# Side-chain replacements in a minibinder against ATPase P

The starting design, a 79-residue minibinder, sat against ATPase P from Gammaproteobacteria with a loop and its third helix. The effects reported here are unverified predictions from a structural model, as are the structures themselves.

Target sequence: MLLNIPGKGNVKIENVILDFNGTIAVDGELIEGVADRINKLSKLLNFVVVTADTYETAEQELKGVNCRIVNLSNSKEFNSKLDVLTSLGQEQTICVGNGFNDRIVLKDCILGISVLQDEGTSIEALIASDFVCKSIMDVFSCIENPNRIKATLRS

Starting binder sequence: MSRDDGLQYDPESGMVLIKPAGLTPEEWAEWAYRGLRRYEPEAADRLKRRVEEAPDEDAFLRAFDRVLLEAVVAIFRNN

Backbone model:
């Protein structure tokens, strides 16, 4: 996916990091339509869902979804969401989140998007992000139509 | 809506730009204030005073964070 970001130039986006709870899920349940949108976009982008849930709720909800799941509660490979971002390449990765744990990756990735949904958004995540959306479905729509992101970036 | 309205909802993308390029923290606070004032002028003026009266950088950042959050909430409530 090619995106022109004012001040950063043209960038090739290869990866999307998603938080689970509060971003793609509400009360531990995947939001309706998210699975289909990930499967559609996974032809062009590598989706990585990062969670810290000890009950493997994300793994159960994302069964059959074309994404990598990193559970920080049991990972030997990664100690933090920032480690995941660094591994994928921060200049090629969009991060989407809503919580306190997301503030560093929302700032350090090439394009940080916070989501203000039912579980809320931390002030720290909001401030760290480049954009805020009211739903995850709007995020997917902007990824599908990058010209919408360019229109919002004009200033 | 015009650029002079500050922080605002983009109906084409469904997004609110949080981090416009090239603004100082003070200009960013003013931009957030103008966005909030469109919908909640009394709250906006109260929070602007807290930004202006901030005695140090930490107080400024906390007041600014509040302006930004309140503006985003007001924008999404009204769009």
């Amino acid at each position: 996916m090619l995106l022109n970001i004012p001040g950063k130039g043209n960038v090739k986006i290869e990866n999307v990091i998603l938080d689970f709870n509060g971003t793609i899920a509400v009360d531990g349940e995947l939001i309706e339509g998210v699975a289909d949108r990930i499967n559609k976009l996974s032809k062009l982008l590598n989706f990585v869902v990062v969670t810290a849930d000890t009950y493997e709720t994300a793994e159960q909800e994302l069964k059959g979804v074309n994404c990598r799941i990193v559970n920080l509660s049991n990972s030997k490979e990664f100690n933090s969401k920032l480690d995941v971002l660094t591994s994928l390449g921060q200049e090629q990765t969009i991060c989407v989140g809503n919580g306190f744990n997301d503030r560093i990756v929302l700032k350090d990735c090439i394009l940080g998007i916070s989501v203000l949904q039912d579980e809320g958004t931390s002030i720290e995540a909001l401030i760290a992000s480049d954009f805020v959306c009211k739903s995850i479905m709007d995020v997917f729509s902007c990824i599908e139509n990058p010209n919408r992101i360019k229109a919002t970036l004009r200033s | 809506m015009s650029r002079d309205d500050g922080l605002q909802y983009d109906p084409e993308s469904g997004m609110v730009l949080i981090k416009p390029a090239g603004l100082t923290p003070e200009e960013w606070a003013e931009w957030a204030y103008r966005g909030l004032r469109r919908y909640e002028p009394e709250a906006a003026d109260r929070l602007k005073r807290r930004v202006e009266e901030a005695p140090d950088e930490d107080a400024f950042l906390r007041a600014f964070d509040r302006v930004l959050l309140e503006a985003v909430v007001a924008i999404f409530r009204n769009n």

The binder's loop ran alongside the target's Asp130 to Cys133, making backbone hydrogen bonds through Val16 and Ile18, while its Asp10 and Ser13 hydrogen-bonded to target Thr152. The third helix lay over a largely hydrophobic patch formed by the target's Leu116, Ile123, Leu126, Ile127 and Val132. Each variant was built on the template, meaning the best design at that point, and compared with it. All replacements were in the binder.

## 1. Phe76His

Phe76, in the third helix, packed against the target's Leu116, Val132, Cys133 and Lys134. For binding to the target, its replacement by histidine was predicted to be very harmful. The variant could not be placed on the target with confidence, so its contacts were unknown. A smaller, more polar ring probably suited this mostly hydrophobic site poorly. The template was kept.

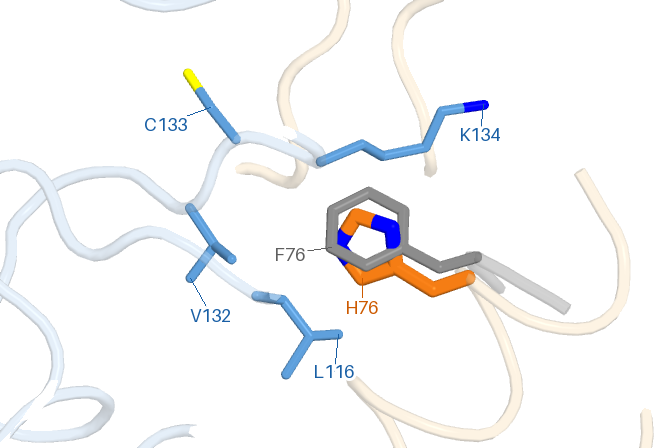
Phe76His beside target Leu116, Val132, Cys133 and Lys134, with the old side chain gray, the new one orange and target residues blue. In every panel, a dashed line is a polar contact in that particular model; some don't hold up in repeat predictions, and the text doesn't count them.

## 2. Leu17Arg and Ile18Val

In the loop, Leu17 touched target Phe131, while Ile18 touched Leu126 and Asp130 to Val132. Set against the template, the double replacement tied in predicted binding and was not retained. Arg17 stayed on Phe131 and added hydrogen bonds to the backbone of target Leu153 and Ser155. Val18 kept the backbone bond to Asp130 but no longer packed against it. The replacements may have been individually neutral or may have cancelled out.

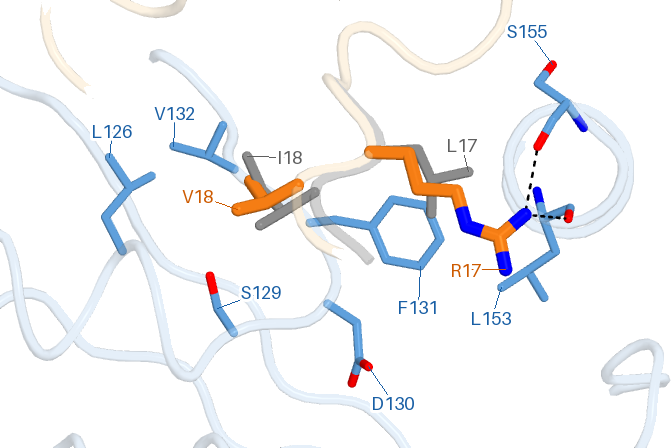
Leu17Arg and Ile18Val with target Leu126, Asp130, Phe131, Val132, Leu153 and Ser155.

## 3. Val16Ile and Trp28Arg

Val16 packed against target Val132 and paired with its backbone, and Trp28, in the first helix, grazed target Ile127. Applied to the template, these replacements favored binding in the model, and the variant became the new template.

Ile16 kept both interactions, whereas Arg28 had no persistent target contact. Elsewhere, binder Met15 reached target Val139 and binder Lys19 reached Asp130, while binder Asp65 left Ile123. Isoleucine may have covered Val132 more fully, but the contributions of the two replacements could not be separated.

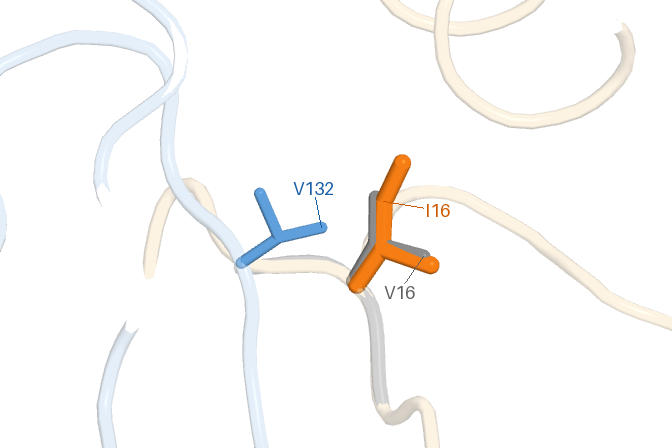
Val16Ile next to target Val132.

## 4. Lys19Arg

Lys19, in the loop, hydrogen-bonded to the backbone of target Ala128 and lay against Ala128 to Asp130. The arginine variant matched the template in predicted affinity and was set aside. Arg19 kept the hydrogen bond and formed a salt bridge with Asp130, but packed less widely. Surface salt bridges compete with water, which may explain why this one brought no gain.

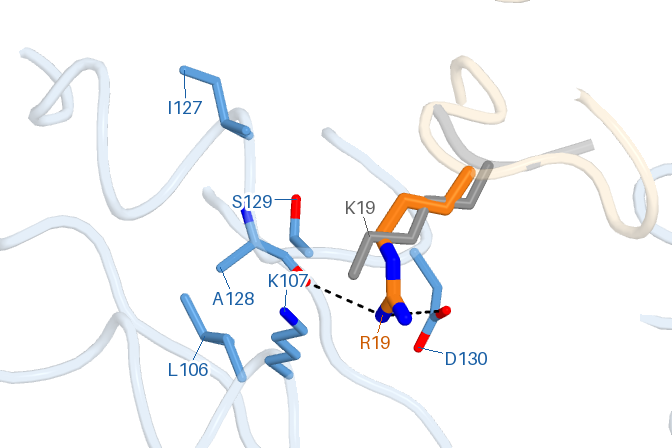
Lys19Arg near target Lys107, Ala128, Ser129 and Asp130.

## 5. Ser13Ala and Lys19Arg

Ser13, a loop residue that touched target Arg148 and hydrogen-bonded to Thr152, was replaced together with Lys19, the neighbor of target Ala128 to Asp130. The predicted consequence was weakened binding, and the template stood.

Ala13 still touched Arg148 but could not form the hydrogen bond. Arg19 bridged to Asp130 and lost the bond to Ala128. Since Lys19Arg alone had been neutral, the likelier cause was removal of the serine hydroxyl, alone or in combination with the arginine.

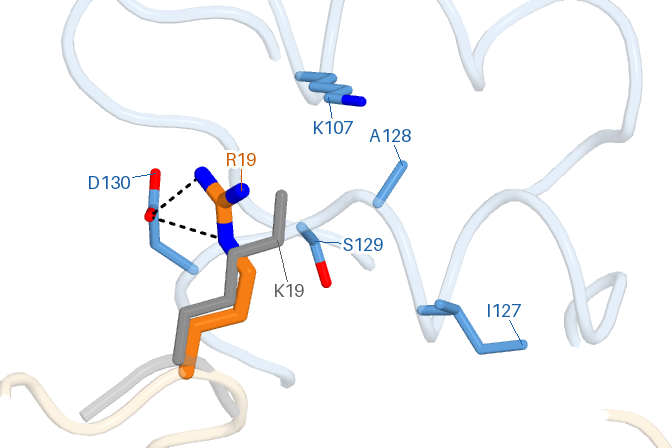
Lys19Arg near target Ile127, Ala128, Ser129 and Asp130.

## 6. Ile16Met

Ile16 rested on target Val132 and hydrogen-bonded to its backbone. For binding to the target, methionine here was predicted to be harmful, and it was discarded. Met16 kept both interactions, so the contacts did little to explain the loss. A flexible, unbranched side chain may have supported the extended backbone less well than isoleucine, which branches at its beta carbon.

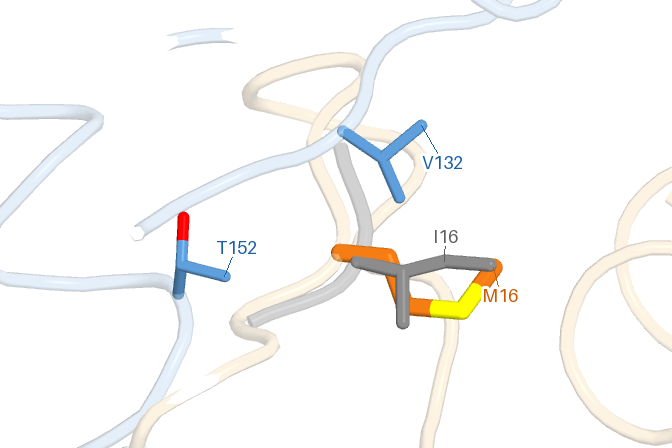
Ile16Met with target Val132 and Thr152.

## 7. Ser13Glu

Ser13, with its hydrogen bond to target Thr152 and its contact with Arg148, was replaced by glutamate. In predicted binding, the template held a large advantage and remained in place. Glu13 touched Arg148 without forming a salt bridge, and the bond to Thr152 disappeared. Together with the alanine variant, this suggested a site suited to a small polar residue, where a longer, charged one was hard to accommodate.

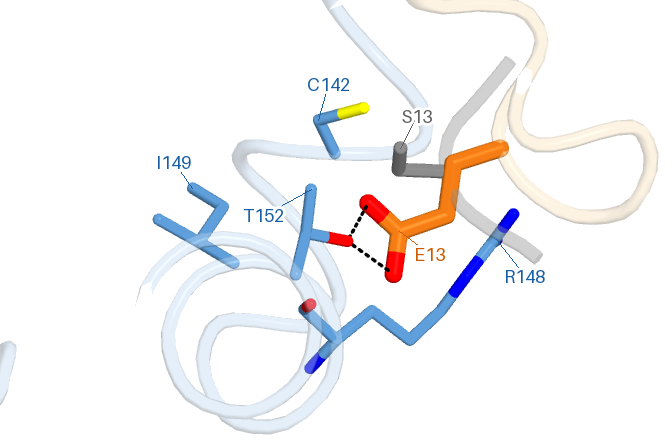
Ser13Glu among target Cys142, Arg148, Ile149 and Thr152.

## 8. Ile16Ala

Ile16, the loop's partner for target Val132, was shortened to alanine. Applied to the template, this replacement disfavored binding in the model and was dropped. The backbone hydrogen bond survived, but packing against Val132 was lost. Since methionine had kept that packing and also fared worse, the position appeared to need both hydrophobic bulk and a suitable shape.

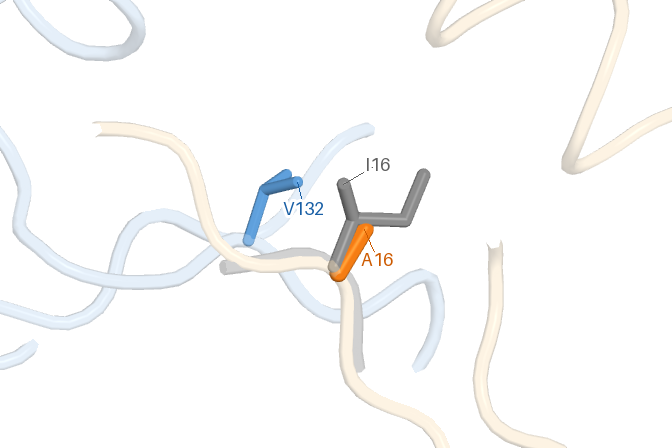
Ile16Ala next to target Val132.

## 9. Tyr9Leu

Tyr9, in the loop, only brushed target Lys134. The leucine variant was level with the template in predicted affinity and was not adopted. Leu9 made no lasting contact with the target, suggesting that the aromatic ring had contributed little at this edge of the interface.

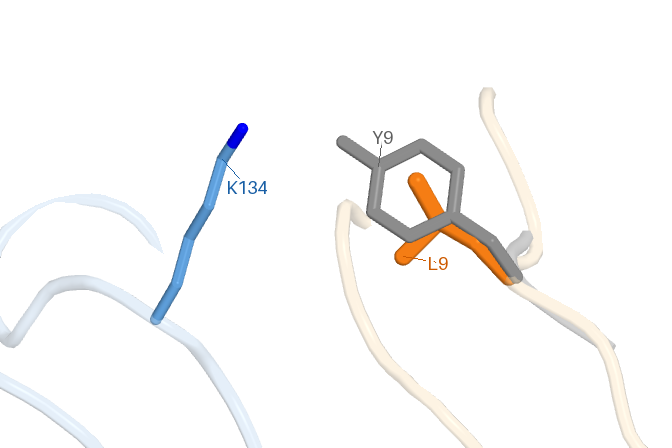
Tyr9Leu near target Lys134.

## 10. Glu12Ile

Glu12, also in the loop, lay against target Arg148. The predicted consequence of replacing it with isoleucine was preserved binding, and the template was unchanged. Ile12 packed against the same arginine, so a negative charge seemed unnecessary despite the positive neighbor.

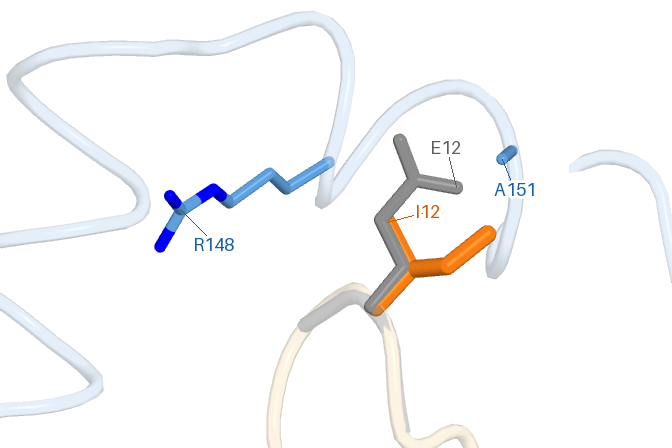
Glu12Ile with target Arg148 and Ala151.

## 11. Met1Ala and Leu17Met

Met1, at the binder's amino terminus, touched target Ser155, and Leu17 rested on Phe131. For binding to the target, the two replacements together were predicted to be inconsequential, and neither was kept. Ala1 had no steady contact, while Met17 stayed on Phe131. The terminal contact was probably dispensable, and methionine apparently offered the aromatic ring a surface comparable to that of leucine.

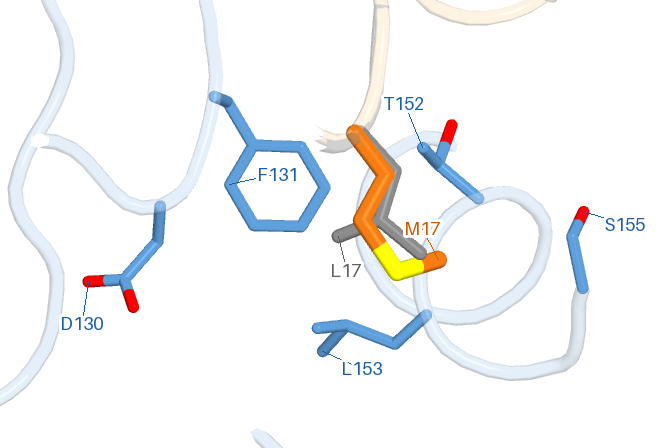
Leu17Met with target Asp130, Phe131, Thr152, Leu153 and Ser155.

## 12. Leu17Val and Leu68Arg

Leu17 packed against target Phe131, and Leu68, in the third helix, lightly touched Ile127. The comparison of predicted binding went heavily to the template, which was retained.

Val17 still touched Phe131 and Arg68 packed against Ile127, while binder Asp10 lost its packing on Thr152. Arginine may have brought charge too close to the hydrophobic patch, or valine may have been too short at a position that had tolerated longer side chains. Neither replacement was tested alone.

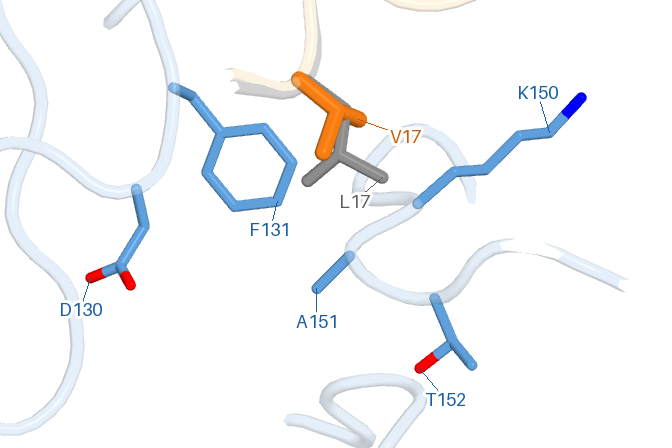
Leu17Val with target Asp130, Phe131, Lys150, Ala151 and Thr152.

## 13. Met15Ala

Met15 extended from the loop to the target's Ile113, Phe131, Val139 and Cys142. Applied to the template, truncation to alanine was binding-neutral in the model and was not carried forward. Ala15 kept only Phe131, and binder Leu17 lost its contact with that ring. The contacts did not explain this tolerance, but it argued against blaming earlier declines on shifts in Met15 packing.

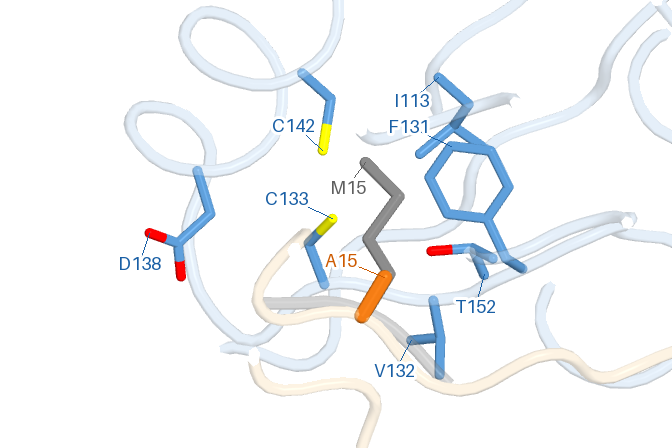
Met15Ala among target Ile113, Phe131, Cys133 and Cys142.

## 14. Glu12Tyr

Glu12, lying against target Arg148, was replaced by tyrosine. The variant showed parity in predicted affinity, so the template stayed. Tyr12 only skimmed the arginine, and binder Ala21 gained a contact with target Pro6. With acidic, aliphatic and aromatic residues all performing alike, position 12 appeared permissive.

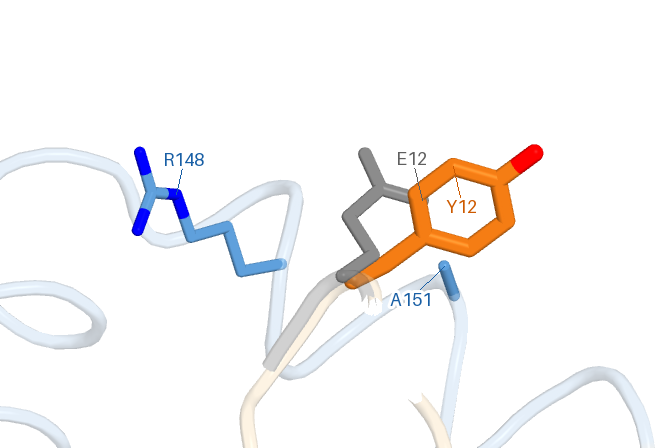
Glu12Tyr with target Arg148 and Ala151.

## 15. Leu68Val and Phe76Trp

In the third helix, Leu68 grazed target Ile127, and Phe76 sat among Leu116 and Val132 to Lys134. The predicted consequence of replacing both was greatly weakened binding, and the variant was rejected.

Val68 packed against Ile127 and Trp76 kept the same neighbors as phenylalanine, but binder Leu69 lost contact with target Leu126. The larger ring may have displaced the helix, or valine, which forms helices less readily than leucine, may have destabilized it. The two effects could not be distinguished.

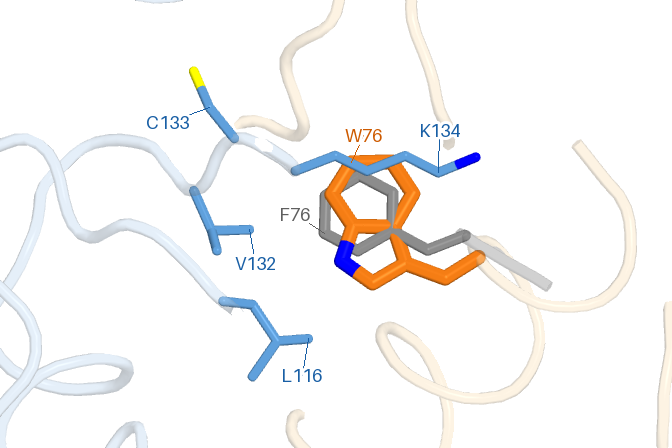
Phe76Trp beside target Leu116, Val132, Cys133 and Lys134.

## 16. Ile18Val

Ile18 packed against target Leu126 and Asp130 to Val132, and paired with the backbone of Asp130. For binding to the target, valine alone at this position was predicted to be beneficial, and the variant became the template.

Val18 kept the backbone bond and the packing on Asp130 to Val132, but gave up Leu126. Binder Asp65 regained target Ile123, while binder Ser13 lost its bond to Thr152 and Lys19 its packing on Asp130. The smaller branched side chain may have let the loop settle more comfortably. The tie in variant 2 could have reflected an offsetting cost of Leu17Arg or the different template.

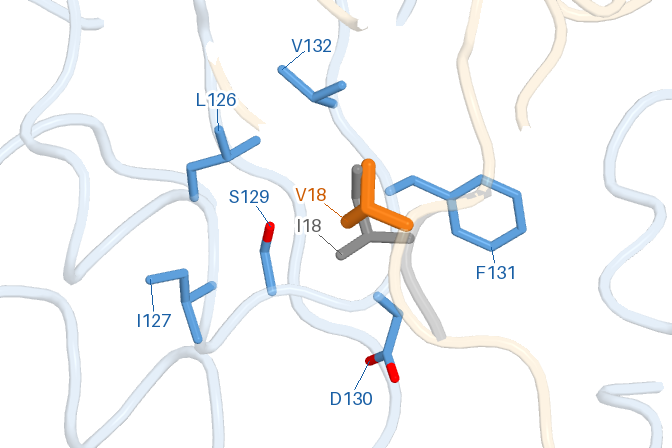
Ile18Val with target Leu126, Asp130, Phe131 and Val132.

## The best design and what the predictions favor

The best design carried Val16Ile, Ile18Val and Trp28Arg. Its interface was modelled with confidence, and its predicted binding was far better than that of the starting design.

Final binder sequence: MSRDDGLQYDPESGMILVKPAGLTPEERAEWAYRGLRRYEPEAADRLKRRVEEAPDEDAFLRAFDRVLLEAVVAIFRNN

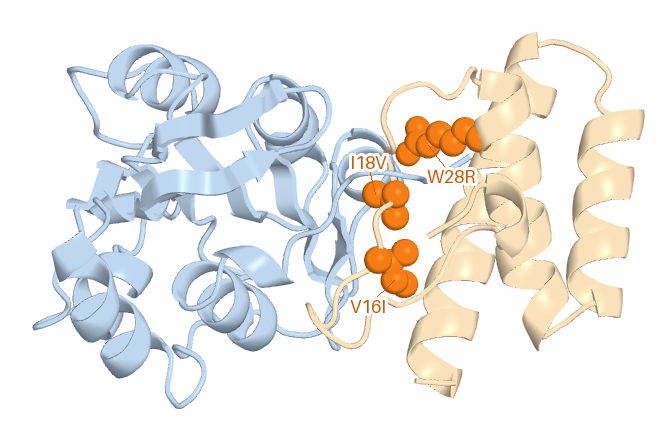
The final complex, with the target pale blue, the binder pale orange and the side chains that differ from the start as orange spheres.

The predictions favored a binder that paired its backbone with the target's Asp130 and Val132 and placed beta-branched hydrophobic side chains there. Isoleucine outperformed methionine and alanine at binder position 16, and valine outperformed isoleucine at 18. The third helix completed the interface, with Phe76 against target Leu116 and Val132. Its Leu69 and Val72 covered target Leu126, although neither was varied. Serine was preferred at binder position 13, even though its hydrogen bond did not persist in the final design.

Binder positions 9, 12, 15 and 19 tolerated the single replacements tried, and added polar contacts brought no evident gain. The predictions argued most strongly against histidine at 76, glutamate at 13, and the pairs Leu17Val with Leu68Arg and Leu68Val with Phe76Trp. Overall, they favored well-fitted hydrophobic side chains around the target's Val132, with the binder's Leu68 and Phe76 left intact.